# Nanobody substitutions against a PqqD family chaperone

The target was a PqqD family peptide modification chaperone from Acidobacteriota.

Target sequence: MTPDSIPQMTPGYRLHPIQDVVLIPEGVLELSGPSRDILLEVDGKRTVREIVHHLAAKYEGADENEMLDDVVALLGRLAERGVLQG

Starting nanobody, numbered sequentially: QVQLVESGGGLVQAGASLRLSCAASGSVDFLAFIIMGWYRQAPGKQRELVAAIRPLTAVRNYADSVKGRFTISRDRAKNMVYLQMNSLKPEDTAVYYCNFTARLGDRRTESWGQGTQVTVSS

The two are predicted to dock like this:
Amino acid sequence: MTPDSIPQMTPGYRLHPIQDVVLIPEGVLELSGPSRDILLEVDGKRTVREIVHHLAAKYEGADENEMLDDVVALLGRLAERGVLQG
Amino acid sequence: QVQLVESGGGLVQAGASLRLSCAASGSVDFLAFIIMGWYRQAPGKQRELVAAIRPLTAVRNYADSVKGRFTISRDRAKNMVYLQMNSLKPEDTAVYYCNFTARLGDRRTESWGQGTQVTVSS
Repeated sequence: MTPDSIPQMTPGYRLHPIQDVVLIPEGVLELSGPSRDILLEVDGKRTVREIVHHLAAKYEGADENEMLDDVVALLGRLAERGVLQG
Repeated sequence: QVQLVESGGGLVQAGASLRLSCAASGSVDFLAFIIMGWYRQAPGKQRELVAAIRPLTAVRNYADSVKGRFTISRDRAKNMVYLQMNSLKPEDTAVYYCNFTARLGDRRTESWGQGTQVTVSS
């Protein structure tokens, strides 16, 4: 996972509409920290950098440069768990 | 089961600087934290928020009494949170505690350190 990657939910995986879980064929996969907030922005179309830019615009005082490394790390973790392709 | 250990406190004169460190250890991923912050408690007073950061967005909040003098930061790779305290005043004298809030699924867990003493003499 890099700033220029285009993350996409693994086919058959779906973010729960309310809870901090991903719905998978075997049941649920529990999310931690801010993972749900990031996954809400994953659309298979935008790069990680574009997602971070959008997220930073939603919060007064957000720092896009400080966010990018952590968002890349978080999305990389989710990809290792099989939640994401990209 | 996150353990927090503060360090960097001490006795200094007014106008000096100190940097507090909070080391997080245990089996919890540092990316699980949604709020990280510093509180302080002076003798006979209630514990008060000093500074907080939301690690996702890097949005920072400060008590009015420390704005412009204190800066909170984090280092994810080292599992550290810092409080840079500049232009210290006698009224900053307190025990400083770090506090992290983690979210796992629908559960929210707070962790507190045991505190580090900061004493500022005139």

All structures were predicted, and every binding outcome was inferred from them without measurement.

## 1. A58K+G105R

Binder A58 (CDR2) packed against target E66, and G105 (CDR3) formed a backbone hydrogen bond with target L31. Our model suggested that A58K+G105R hindered recognition, so the starting design remained the template.

K58 paired with target D70 and R105 with target E30, but the binder's R74–E66 and R107–E30 salt bridges disappeared. The new charges may merely have displaced existing partners.

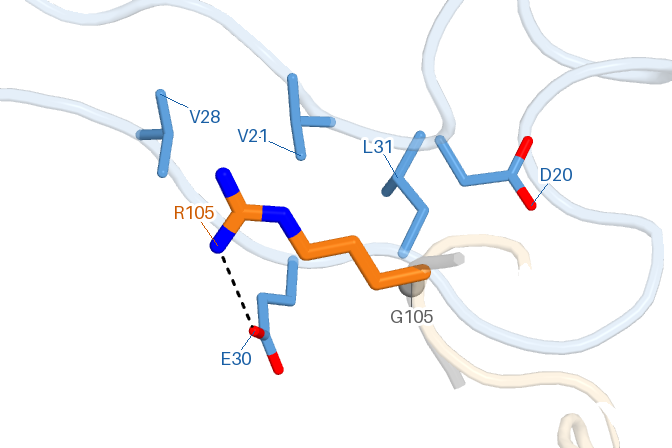
Binder G105R (old side chain gray, new orange) with target D20, V21, V28, E30 and L31 (blue). Dashes in these pictures mark polar contacts in a single prediction; the discussion ignores those that don't recur across predictions.

## 2. V59T+G105P

Binder V59 (CDR2) lay against target A62, while G105 bonded to the target's L31 backbone. This pair greatly weakened the predicted interaction and was dropped.

T59 kept its contact and added target G61. P105 touched target E30, but the backbone bond vanished, as did the binder's R107–E30 bridge. Proline lacks an amide hydrogen and restricts the backbone, making it the likelier cause, though it was not tested alone.

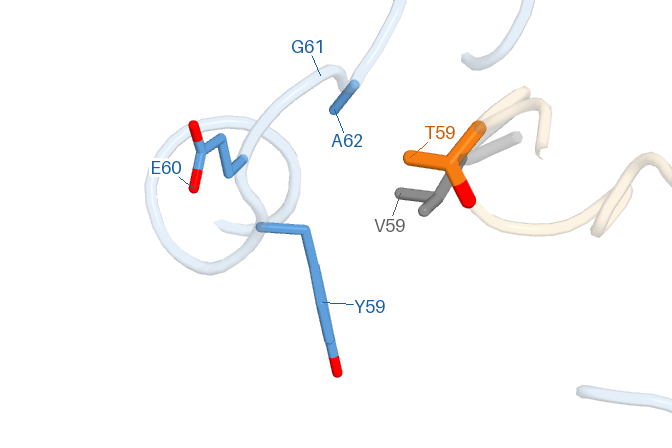
Binder V59T with target Y59, E60, G61 and A62.

## 3. P55I

Binder P55 (CDR2) only grazed target D70. With P55I, the modelled hold on the target became much looser, and the template stayed.

The mutant could not be placed reliably on the target, which so slight a contact did not explain.

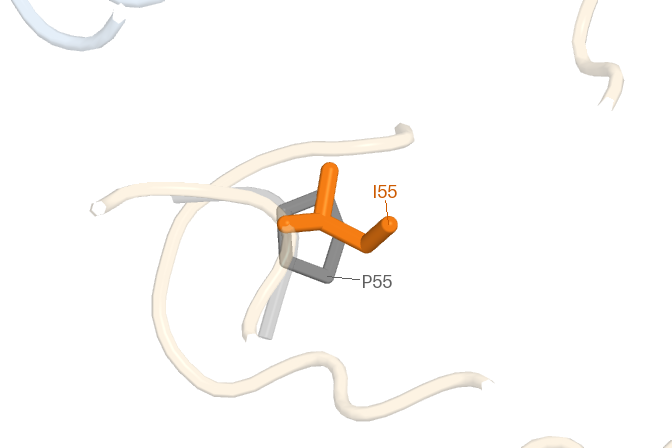
Binder P55I, with no target residue near enough to draw.

## 4. R60Y+R107F

Binder R60 (CDR2) and R107 (CDR3) formed salt bridges with target E66 and E30, respectively. As for R60Y+R107F, predicted binding ended up far worse, and it was discarded.

No dependable complex emerged. Neutral aromatic rings probably could not replace the charge pairing with these glutamates.

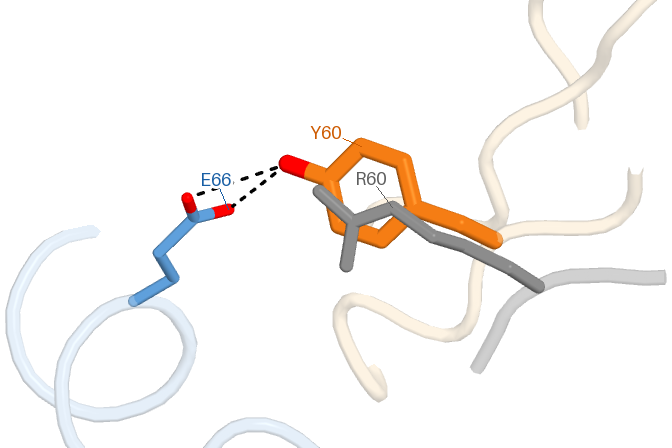
Binder R60Y with target E66.

## 5. L31G+V59I

Binder L31 (CDR1) rested on the target helix at A73, L74 and R77, and V59 on target A62. The model suggested that this mutant hindered recognition, so it was set aside.

G31 only brushed target G33 and P34, I59 added target G61, and the binder's R74–E66 bridge was lost. Removing leucine's hydrophobic packing plausibly outweighed the extra contact.

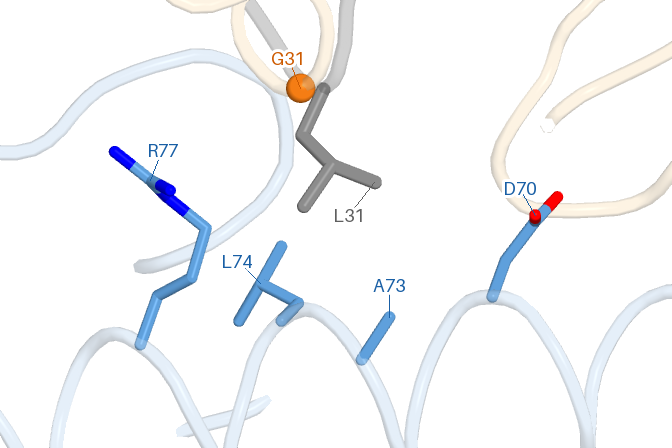
Binder L31G with target D70, A73, L74 and R77.

## 6. L31F+A58N

Binder L31 contacted target A73, L74 and R77, and A58 contacted target E66. Together the substitutions weakened the predicted interaction, and neither was kept.

F31 reached the same residues as leucine. N58 hydrogen-bonded to target D70, while the binder's R74–E66 bridge again broke. As with lysine, a larger residue at 58 may have crowded that pairing.

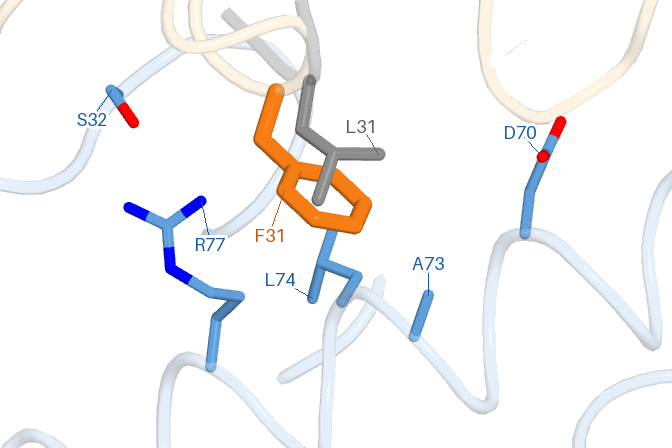
Binder L31F with target S32, D70, A73, L74 and R77.

## 7. D29E

Binder D29 (CDR1) formed a salt bridge with target R77. Lengthening it to glutamate loosened the computed hold, leaving the template unchanged.

E29 kept the bridge and also packed against that arginine, so the contacts did not account for the decline.

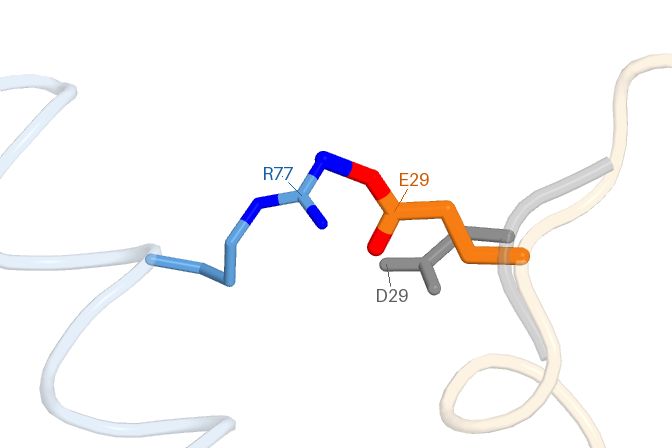
Binder D29E with target R77.

## 8. R60K

Binder R60 paired with target E66. With lysine there, the binder was expected to bind worse, and arginine stayed.

K60 scarcely reached the glutamate, and binder T57 lost target M67. Positive charge alone seemed insufficient: arginine's longer reach and broad guanidinium group probably mattered.

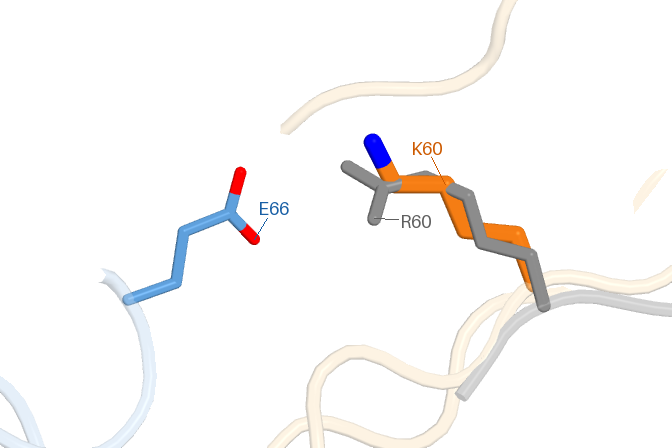
Binder R60K with target E66.

## 9. F33D

Binder F33 (CDR1) made only glancing contact with target P34. Our model suggested that F33D enhanced recognition, and this mutant became the template.

D33 packed on target P34 and made a hydrogen bond involving the backbone with target S32. Binder F30 settled onto target L74, R77 and L78, while the binder's D29–R77, L31–A73 and I34–G33 contacts disappeared. The small polar residue apparently let CDR1 rearrange, bringing a different aromatic ring onto the helix's leucines.

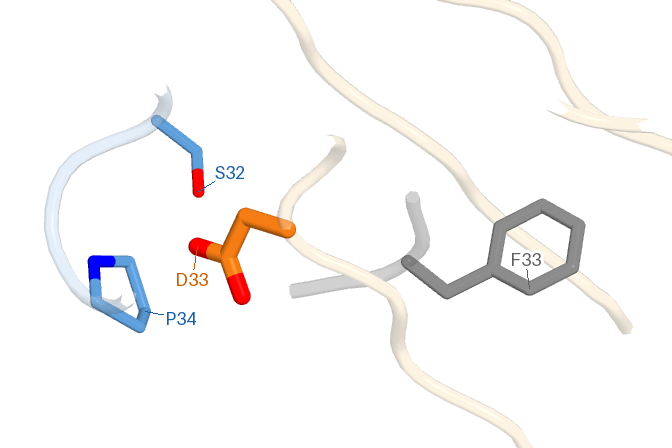
Binder F33D with target S32 and P34.

## 10. F30H+G105K

Binder F30 now covered target L74, R77 and L78, while G105 lightly touched target E30 and L31. F30H+G105K weakened the predicted interaction and was not retained.

H30 kept only target R77. K105 packed against target E30, and binder L31 gained a backbone bond to target S32. The more polar histidine probably suited the leucine patch poorly, although lysine's share was unresolved.

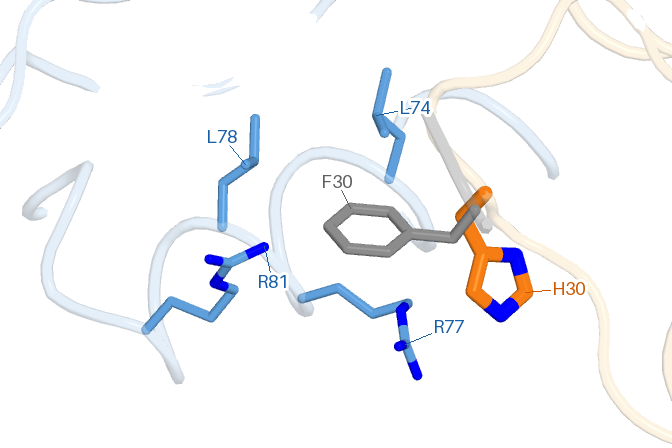
Binder F30H with target L74, R77, L78 and R81.

## 11. D33Y+T57I

Binder D33 engaged target S32 and P34, and T57 (CDR2) lay against target P34 and Y59. The modelled hold was looser with this pair, so the F33D template stood.

Y33 merely skimmed target G33 and P34, and I57 traded target P34 for M67. Binder F30 lost its helix contacts as D29 and L31 regained theirs. An aromatic at 33 seemed to restore the earlier CDR1 arrangement.

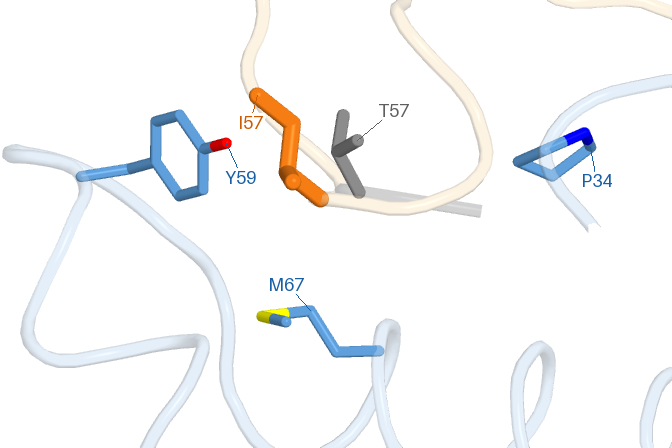
Binder T57I with target P34, Y59 and M67.

## 12. A58L+R60K

Binder A58 nestled against target D63, E66 and M67, and R60 bridged to target E66. As for A58L+R60K, predicted binding ended up far worse, and both were dropped.

The binder's position became uncertain. R60K had already been unfavorable on the starting design, and leucine may have overfilled the space at 58.

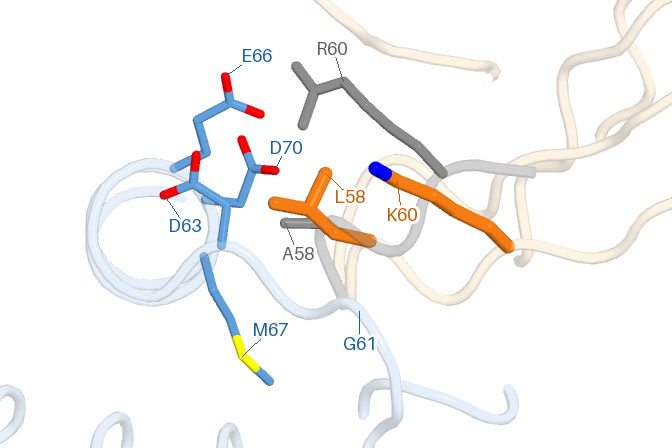
Binder A58L+R60K with target G61, D63, E66, M67 and D70.

## 13. I53R+L56K

In CDR2, binder I53 grazed target E66, while L56 sat among target P34, I38, D70 and L74. The model suggested that this mutant severely hindered recognition, and it was rejected.

No trustworthy pose was found. Despite nearby acidic residues, lysine at 56 would have put a charge in a mostly hydrophobic site, a plausible cause that could not be separated from I53R.

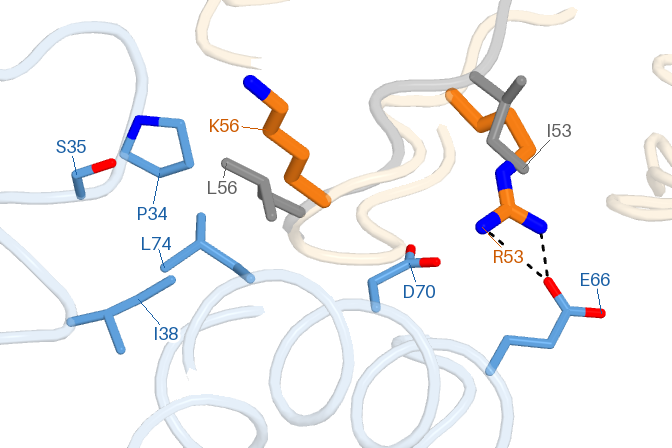
Binder I53R+L56K with target P34, S35, I38, E66, D70 and L74.

## 14. M36P

Binder M36 (CDR1) had no consistent target contact. M36P greatly weakened the predicted interaction, so methionine stayed.

P36 made no lasting contact either. Binder F30 lost target L74 and L78, and binder L31 lost target L31, despite a restored R74–E66 bridge and added contact between binder D33 and target S32. Proline may have distorted the backbone supporting CDR1.

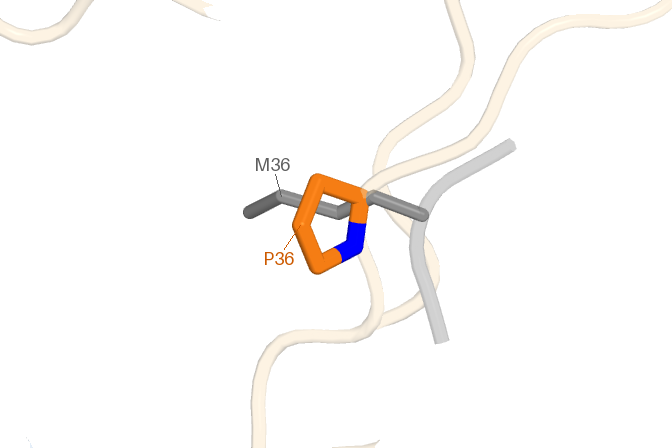
Binder M36P, with no target residue near enough to draw.

## 15. P55I+T109S

Binder P55 brushed target D70, and T109 (CDR3) had no stable target contact. The computed hold tightened, and both substitutions joined F33D in the template.

Neither new residue added contacts, but binder L56 gained target S35 and binder R74 regained its bridge to target E66, suggesting an indirect effect. P55I alone had fared far worse on the starting design, so its effect apparently depended on F33D, T109S or both.

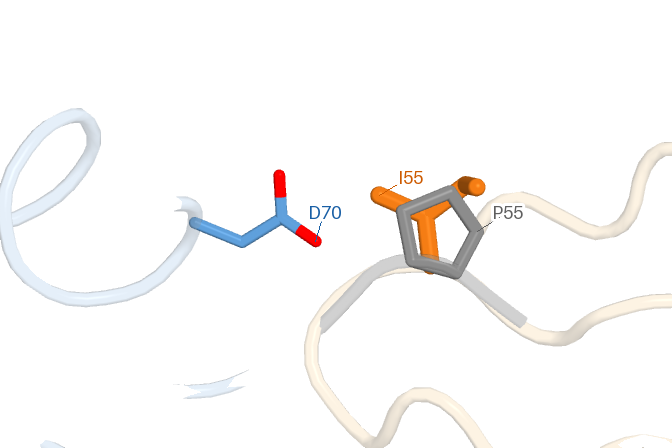
Binder P55I with target D70.

## 16. T57V+V59T

Binder T57 touched target P34 and Y59, and binder V59 touched target Y59 and A62. With T57V+V59T, the binder was predicted to bind better, and this became the template.

Both positions kept their partners, so the contacts left the gain unexplained. Valine and threonine are similar in shape, and moving the hydroxyl from 57 to 59 may have better matched the local polarity.

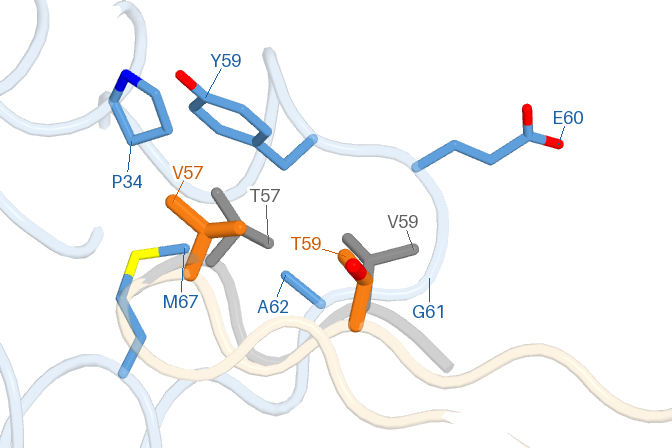
Binder T57V+V59T with target P34, Y59, E60, G61, A62 and M67.

## What the predictions favored

The best design carried F33D+P55I+T57V+V59T+T109S, had a confidently modelled interface and was predicted to bind far better than the start.

Final sequence: QVQLVESGGGLVQAGASLRLSCAASGSVDFLADIIMGWYRQAPGKQRELVAAIRILVATRNYADSVKGRFTISRDRAKNMVYLQMNSLKPEDTAVYYCNFTARLGDRRSESWGQGTQVTVSS

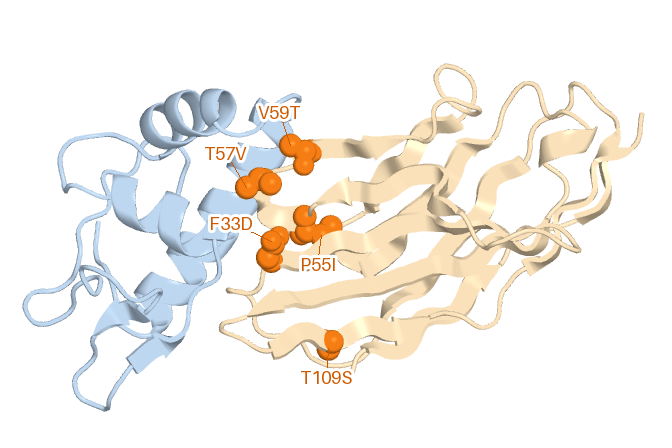
The final complex, with the target pale blue, the binder pale orange and substituted side chains as orange spheres.

The predictions favored hydrophobic side chains at the core of the interface. Binder F30 covered target L74, R77, L78 and R81; binder L31 met target L29, L31, S35, L74 and L78; and binder L56 filled the site around target P34, I38 and L74. Aspartate at binder position 33 appeared to permit this CDR1 arrangement.

Small residues suited binder positions 57–59, against target P34, Y59, A62 and M67, with A58 bonding to the target's D63 backbone. Binder arginines 60, 74 and 76, the latter two in the framework, complemented the acidic patch at target E66 and D70.

Changes to avoid in the binder, several seen only in pairs, were aromatics at 33, reduced hydrophobicity at 30, 31 or 56, larger residues at 58, replacement of R60, and proline at 36 or 105.